Engineer: The target is a PTS EIIB type-4 domain-containing protein from Vagococcus salmoninarum, and the design is an 89-residue minibinder.

Target: MGEVLFAEIDAREIEEQTLVEYAQSVGSQMIYIVDKELRENHLFQKELREGLKDYDIQLKVFTEVEIMEQWELDEFGEDEVFLLLTSIAATIYCVEEDLPIPFLSLGPMPLEDDKASLLATLRFADYKPE

Starting design: SFSLYEYLKNMPPEELERLMKEFGLDDEDNENLKPFTEEDRQALLESLRGLQDVLDKGPGAYTDEELREIFARAGEVAMISALKIIASQ

Folding the sequences together gives this model.
């Protein structure tokens, strides 16, 4: 039975080195990405997989509908994954459809410049209660 | 760093115990303290819907304090989830 080890919402452009850092941070060798545009960009997916090969990291890309279909089908098989979601809306869809997300981290969000600075200051990943 | 889980996992035990107590997670017999409860799911949805409303209306529709409260709630939800996973190990 598979599971989501760690999930992050990150709206930044997807880069190979960022994916490596994500997988290594949780000790996972499987990344699932929920992003409609990347799902249709097969050339870029191939480039990412080529770069990840040196790290023995595998990549699967879904729309939010497709990832929930996969969960309903076989609960991700034996995969223990880092789940990257590139939008809050896709995340809401998955949670409403009962995807178990045991831990969700909020990365940078696409906001106006002034409010983006505030968001970066208030990232919950840097939250440290007094 | 996005590694809130790793940060909490490596925290000195007395500080972790203080955080567990602060969020009411120090009662091992309370079944509501298990990860992935329906309460956890609803709290996550509430926090995500708040964030989505900010994106839909634009941050300019909010005061700075309103934005801080919305993001603090999302951080609290994430903190509780992480603490529950650590406590369940």
């Amino acid at each position: 039975m598979g599971e989501v080890l760690f999930a992050e919402i990150d709206a930044r452009e997807i880069e190979e080195q960022t994916l490596v850092e994500y997988a290594q941070s949780v000790g996972s060798q499987m990344i699932y990405i929920v992003d409609k545009e990347l799902r249709e960009n097969h050339l870029f997916q191939k480039e990412l997989r080529e770069g990840l090969k040196d790290y023995d990291i595998q990549l699967k890309v879904f729309t939010e509908v497709e990832i929930m279909e996969q969960w309903e089908l076989d609960e991700f098989g034996e995969d223990e994954v880092f789940l990257l979601l590139t939008s809050i809306a896709a995340t809401i869809y998955c949670v409403e459809e009962d995807l178990p997300i045991p831990f969700l981290s909020l990365g940078p969000m696409p906001l106006e410049d002034d409010k983006a600075s505030l968001l970066a200051t208030l990232r919950f990943a840097d939250y440290k209660p007094e | 760093s996005f590694s809130l889980y790793e940060y909490l996992k490596n925290m000195p035990p007395e500080e972790l115990e203080r955080l567990m107590k602060e969020f009411g997670l120090d009662d091992e017999d309370n079944e509501n303290l298990k990860p992935f409860t329906e309460e956890d799911r609803q709290a996550l949805l509430e926090s995500l819907r708040g964030l989505q409303d900010v994106l839909d209306k634009g941050p300019g529709a909010y005061t700075d304090e309103e934005l801080r409260e919305i993001f603090a709630r999302a951080g609290e939800v994430a903190m509780i989830s992480a603490l529950k996973i650590i406590a369940s190990q």

How does the binder sit?

Analyst: Every structure and binding outcome here is predicted, not measured. Binder helix 3 lays Leu44, Leu45, Leu48, Leu51 and Leu55 along a hydrophobic target surface that includes Ile88, Ile92, Val95 and Leu104. Binder helices 1 and 4 gather around target Phe103. Salt bridges join binder Arg41, Arg49 and Asp64 to target Asp98, Glu96 and Lys115, respectively. This is our first working design.

Engineer: Round 1 is I85Y, in helix 4, where isoleucine rests on target Pro102 and Phe103. What happens to affinity?

Analyst: Predicted affinity holds about steady, so the mutation is not kept. Tyrosine retains target Phe103 and hydrogen-bonds to the Leu5 backbone, perhaps an even trade for the Pro102 contact.

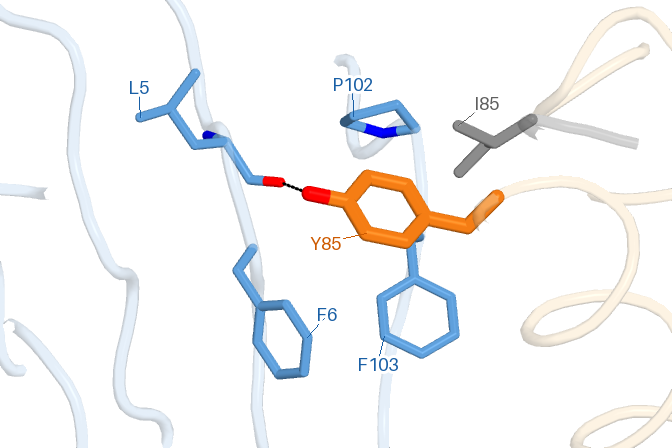
I85Y, with the old side chain gray, the new one orange, and target Leu5, Phe6, Pro102 and Phe103 blue. Throughout, dashed lines are the polar contacts of just the one model drawn; the text goes by what most predictions agree on, which may be fewer bonds.

Engineer: Round 2 combines R18Q, Q52V and I85L. Binder Arg18, in helix 2, has no stable target partner, while Gln52, in helix 3, touches target Ile88 and Ile92 and hydrogen-bonds to the Ala89 backbone. Is this bad news for binding?

Analyst: Yes, predicted binding is far worse, and the set is dropped. No reliable pose emerges. Valine cannot make glutamine's hydrogen bond and is less suited to a helix, but any of the three could contribute.

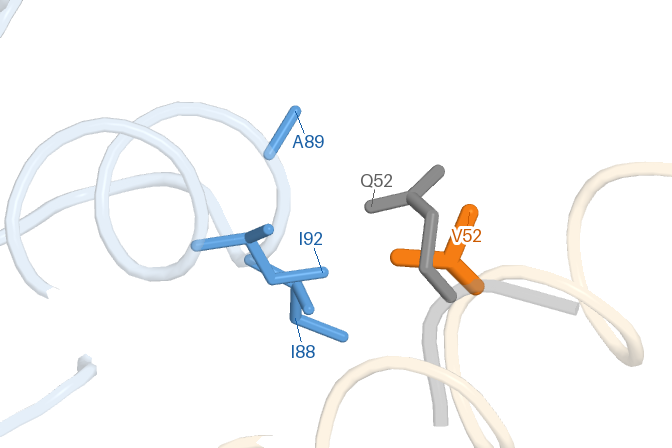
Q52V beside target Ile88, Ala89 and Ile92.

Engineer: Round 3 pairs L44Q with A74Q. Binder Leu44 contacts target Val95 and Leu104; Ala74, in helix 4, grazes target Leu106. Would you estimate that binding is strengthened, weakened or preserved?

Analyst: Strengthened, by this prediction, and both enter the working design. The pose shifts. Binder Gln44 keeps leucine's contacts and hydrogen-bonds to the target Ile101 backbone, while Gln74 only brushes target Leu104 and Leu106. The added bond may explain the gain, though neither mutation is isolated.

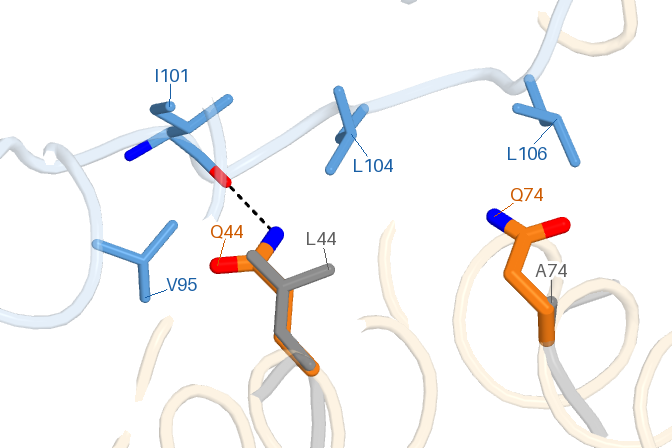
L44Q and A74Q with target Val95, Ile101, Leu104 and Leu106.

Engineer: Round 4 is D64S, replacing the helix 4 aspartate paired with target Lys115. Does it make a better binder?

Analyst: No, it is predicted to be much the same, so aspartate stays. Serine finds no lasting contact, suggesting that the salt bridge contributes little.

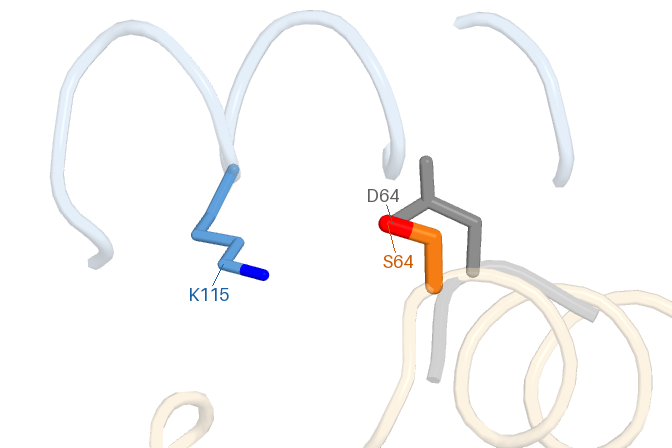
D64S beside target Lys115.

Engineer: Round 5 is Q44N, at the glutamine touching target Val95 and Leu104 and bonded to Ile101. Does it strengthen or weaken the complex?

Analyst: It greatly weakens the modelled complex, so glutamine stays. Asparagine loses the bond and scarcely reaches the two hydrophobic residues. One methylene shorter, it probably offers neither glutamine's reach nor the original leucine's nonpolar packing.

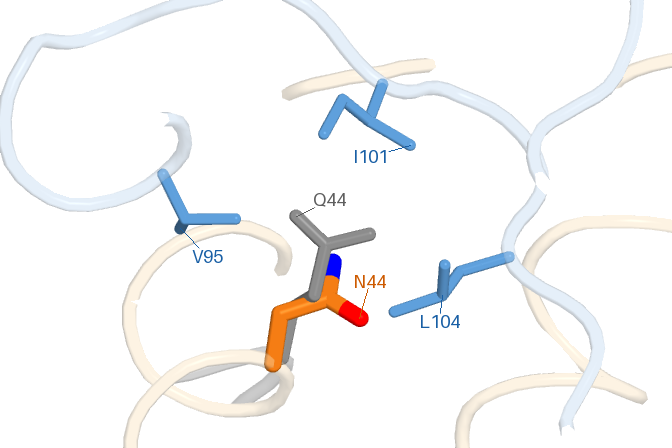
Q44N with target Val95, Ile101 and Leu104.

Engineer: Round 6 is R18K, at the helix 2 arginine without a target partner. What happens to affinity?

Analyst: Computed affinity hardly moves, and arginine remains. Lysine also stays unengaged, consistent with a mild swap that preserves charge outside the interface.

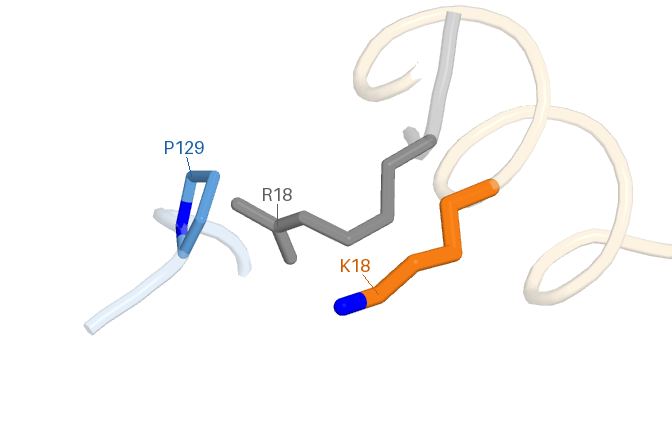
R18K with target Pro129.

Engineer: Round 7 is G75Q, in helix 4, where glycine just brushes target Tyr127. Is that bad news for binding?

Analyst: No, good news: predicted binding improves, and G75Q is carried forward. Glutamine lightly touches target Leu106 and Pro110, the pose shifts, and binder Ser81 meets target Phe103 while some other contacts disappear. These contacts offer no clear explanation, though replacing flexible glycine may steady the helix.

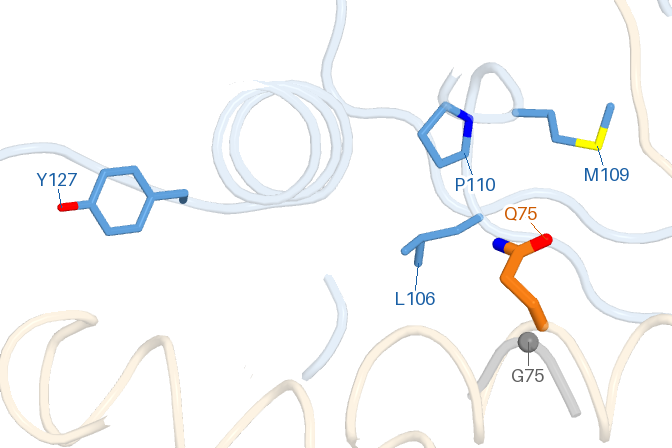
G75Q with target Leu106, Met109, Pro110 and Tyr127.

Engineer: Round 8 combines F2H, S3N and I85Y. In the binder's opening loop, Phe2 has no stable contact and Ser3 grazes target Glu8. Binder Ile85 still lies against target Pro102 and Phe103. Is your estimate stronger, weaker or unchanged binding?

Analyst: Stronger, as modelled, and all three join the working design. Binder His2 stays free, Asn3 touches target Phe6 and hydrogen-bonds to target Ser25, and Tyr85 keeps isoleucine's contacts while bonding to target Glu3. The pose shifts, and binder Arg41 loses its salt bridge. I85Y alone made little difference earlier, so the gain may depend on its companions or the changed background.

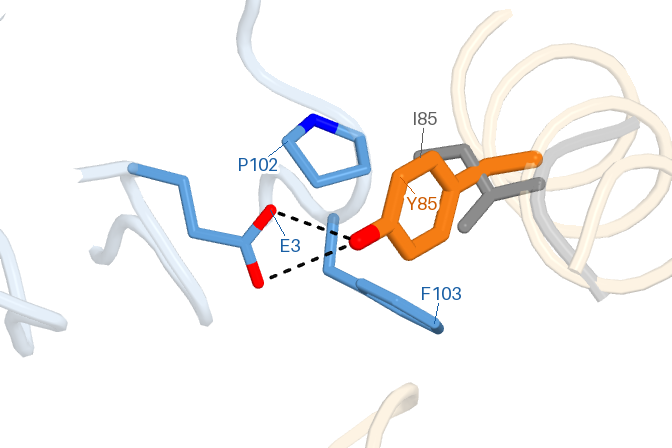
I85Y with target Glu3, Pro102 and Phe103, the old binder laid onto the new pose.

Engineer: Round 9 pairs L48N with I86N. Binder Leu48 nestles among target Ile88, Thr91, Ile92 and Leu104; Ile86, in helix 4, touches target Phe103. Is this a better binder?

Analyst: No, a far worse one in the prediction, and both are discarded. In a shifted pose, binder Asn48 keeps only target Ile92, and binder Asn86 disengages. Short polar amides probably cover these hydrophobic surfaces poorly, though the blame cannot be divided.

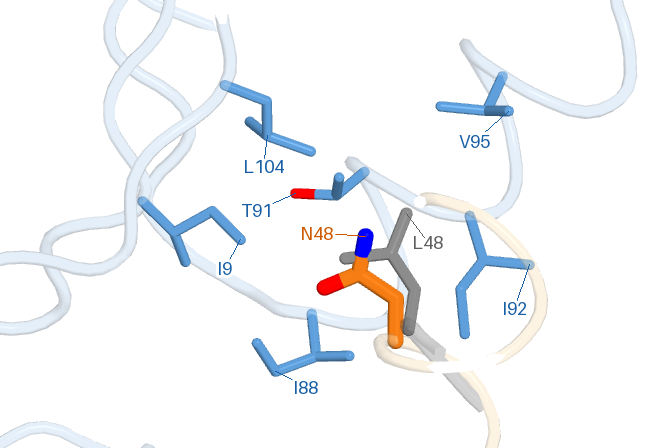
L48N among target Ile88, Thr91, Ile92 and Leu104.

Engineer: Round 10 brings Y5R, E6P and R49N. In binder helix 1, Tyr5 contacts target Leu5, Phe6, Val26 and Phe103, and Glu6 skims target Ser25. Binder Arg49 pairs with target Glu96. Does the complex strengthen or weaken?

Analyst: Neither, by prediction, so the working design stands. Binder Arg5 touches target Phe6 and Tyr22 and forms a salt bridge with target Glu8. Binder Pro6 has no partner, and Asn49 merely grazes target Ile92. The new salt bridge may offset the losses.

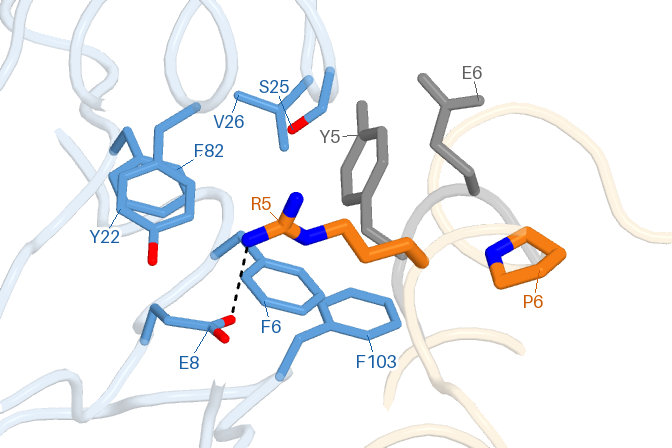
Y5R and E6P with target Phe6, Glu8, Tyr22, Ser25, Val26 and Phe103.

Engineer: Round 11 is L55V with Q74N. Binder Leu55 rests on target Ile88 and Met109, while Gln74 brushes target Leu104 and Leu106. What happens to affinity?

Analyst: Expected affinity holds steady, and neither is kept. Binder Val55 contacts target Tyr127 instead, Asn74 loses touch, and binder Gln52 picks up target Ile88. Redistributed packing may compensate for the shorter side chains.

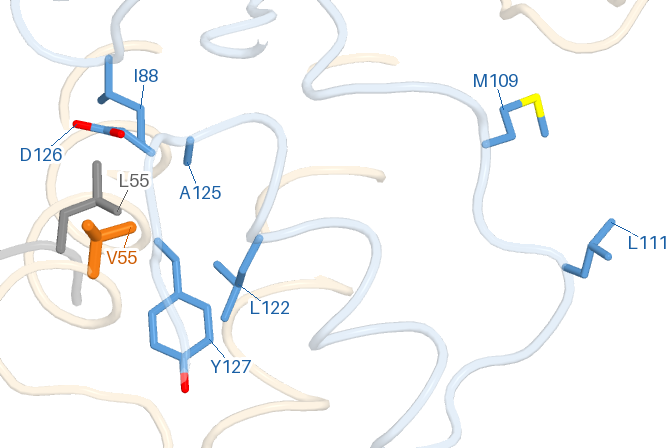
L55V with target Ile88, Met109 and Tyr127.

Engineer: Round 12 pairs R41L with A78M. Binder Arg41, in helix 3, lies against target Val95 and Asp98 and hydrogen-bonds to the Glu96 backbone. Binder Ala78, in helix 4, skims target Pro102 and Leu104. Is this bad news?

Analyst: Yes, predicted binding falls sharply, and both are dropped. Binder Leu41 contacts target Val95 and Leu104, while Met78 hardly reaches the latter. The pose shifts, costing contacts near the binder's N-terminus. Losing arginine's polar reach may matter, but so may methionine's bulk.

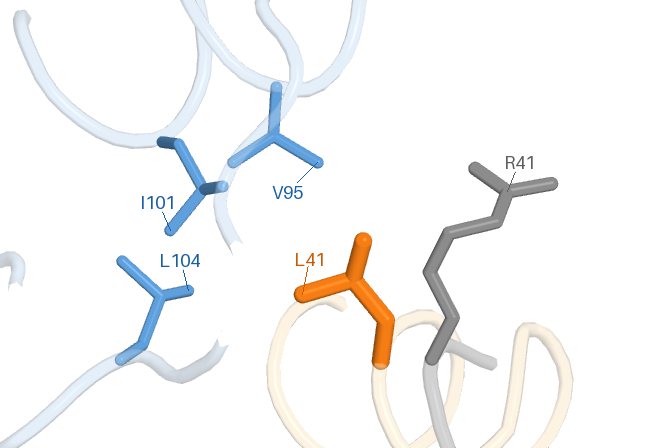
R41L with target Val95, Ile101 and Leu104, the old binder laid onto the new pose.

Engineer: Round 13 combines L45M, Q74W and Q75N. Binder Leu45 touches target Ile92, Val95 and Glu96. Binder Gln74 has its light contacts, and Gln75 now has no stable partner. Do you estimate that these strengthen, weaken or preserve binding?

Analyst: They preserve it, by this prediction, and none is adopted. Binder Met45 loses target Ile92, while Trp74 spreads over target Leu104, Ser105 and Leu106. Binder Leu48 also loses target Ile88, so gains and losses may cancel.

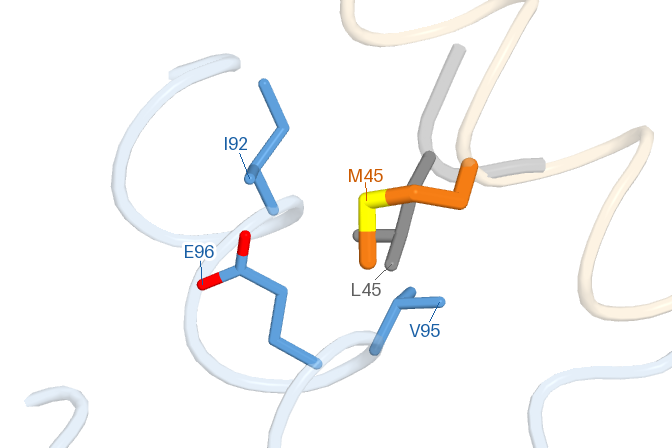
L45M beside target Ile92, Val95 and Glu96.

Engineer: Round 14 is F36L, at a loop phenylalanine covering target Pro100, Ile101 and Pro102. Does it make a better binder?

Analyst: No, the prediction is about the same, so phenylalanine stays. Leucine holds only target Pro102, while binder Arg41 regains its salt bridge to target Asp98. The aromatic ring appears dispensable.

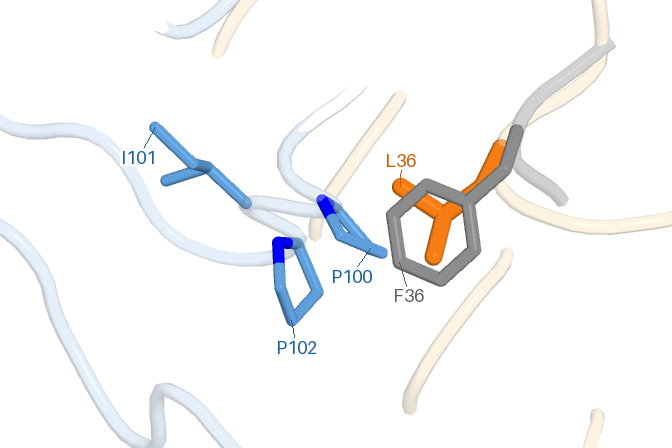
F36L beside target Pro100, Ile101 and Pro102.

Engineer: Round 15 pairs N3S with S81T. Binder Asn3 engages target Phe6 and Ser25; Ser81, in helix 4, hydrogen-bonds to the target backbone at Ile101 and Pro102. Does the complex strengthen or weaken?

Analyst: Neither, as computed, and the working design is unchanged. Binder Ser3 disengages, and Thr81 rests on target Pro102 without the bonds. Those hydrogen bonds seem not to be essential.

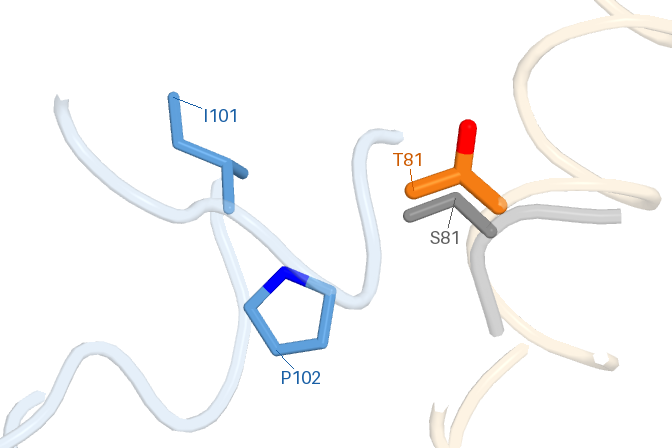
S81T beside target Ile101 and Pro102.

Engineer: Round 16 is L48F with A78E. Binder Leu48 sits among target Ile88, Thr91, Ile92 and Leu104, and Ala78 grazes target Pro102 and Leu104. What happens to affinity?

Analyst: Predicted affinity falls, so neither is kept. Binder Phe48 retains leucine's partners and adds target Ile9, while Glu78 lies against target Leu104. The ring may crowd the site, or the charge may sit poorly on a nonpolar surface. Extra contacts need not mean a better fit.

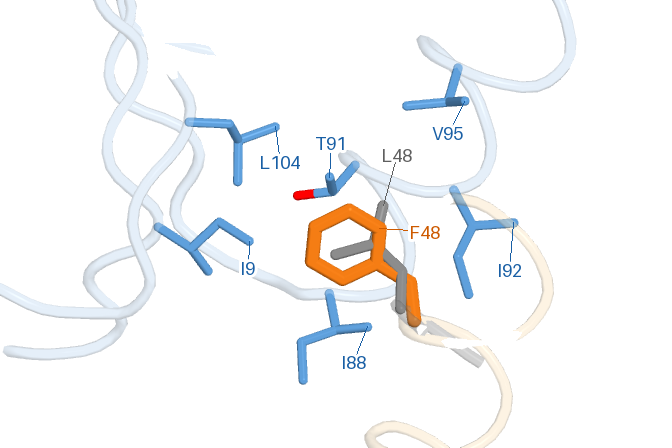
L48F among target Ile9, Ile88, Thr91, Ile92 and Leu104.

Engineer: Round 17 is S81I, at the serine bonded to the backbone of target Ile101 and Pro102. Is that bad news?

Analyst: Neither good nor bad for predicted binding, and serine remains. Isoleucine leans on target Pro102 as threonine does, suggesting that packing can stand in for the hydrogen bonds.

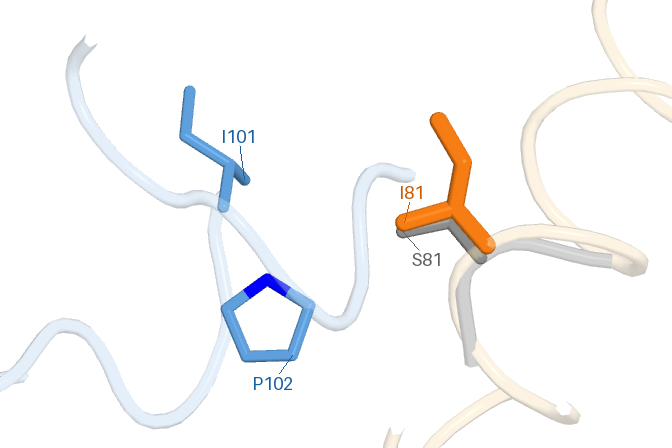
S81I beside target Ile101 and Pro102.

Engineer: Round 18 is E6D, at the helix 1 glutamate that skims target Ser25. Is your estimate stronger, weaker or preserved binding?

Analyst: Preserved, as modelled, so glutamate stays. Aspartate has the same charge and the same faint contact, so length probably matters little here.

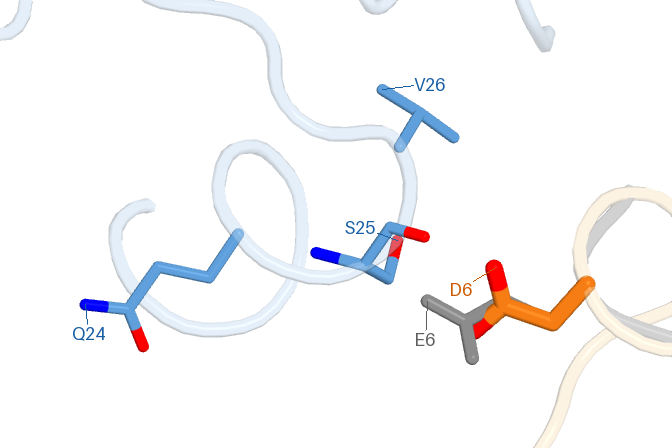
E6D beside target Gln24, Ser25 and Val26.

Engineer: Which design comes out best overall?

Analyst: The working design from round 8, carrying F2H, S3N, L44Q, A74Q, G75Q and I85Y. It is predicted to bind far better than the start, with a confidently modelled interface.

Final design: SHNLYEYLKNMPPEELERLMKEFGLDDEDNENLKPFTEEDRQAQLESLRGLQDVLDKGPGAYTDEELREIFARQQEVAMISALKYIASQ

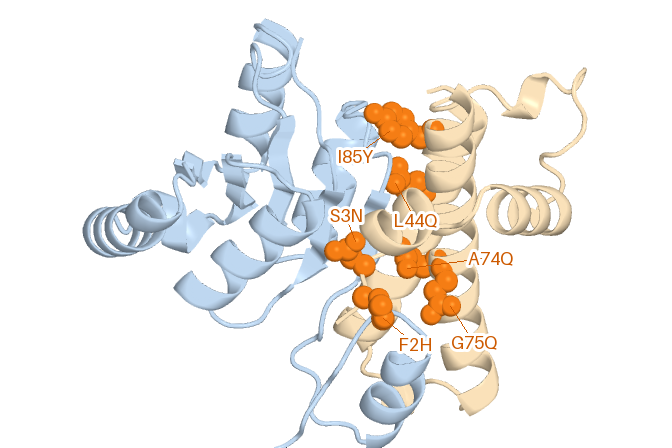
The final complex, with the target pale blue, the binder pale orange and side chains that differ from the start as orange spheres.

Engineer: What does this target want from a binder?

Analyst: The predictions favor a hydrophobic helix 3 face against target Ile88, Ile92, Val95 and Leu104, centered on binder Leu48 and supported by leucines at 45, 51 and 55. The clearest single preference is glutamine over asparagine at binder position 44, although its only stable contact in the final pose is target Val95. Binder Arg41 seems worth keeping beside target Glu96 and Asp98, and position 75 favors glutamine over glycine.

Around target Pro102 and Phe103, the predictions favor nonpolar and aromatic cover from binder Leu4, Tyr5, Leu8, Ala82, Tyr85 and Ile86. Binder positions 6, 18, 36, 64 and 81 tolerate the single mutations tried.

They argue against Q44N and, less certainly because the mutations came in groups, against asparagine at binder positions 48 and 86, phenylalanine at 48, leucine at 41, methionine or glutamate at 78, and Q52V combined with R18Q and I85L.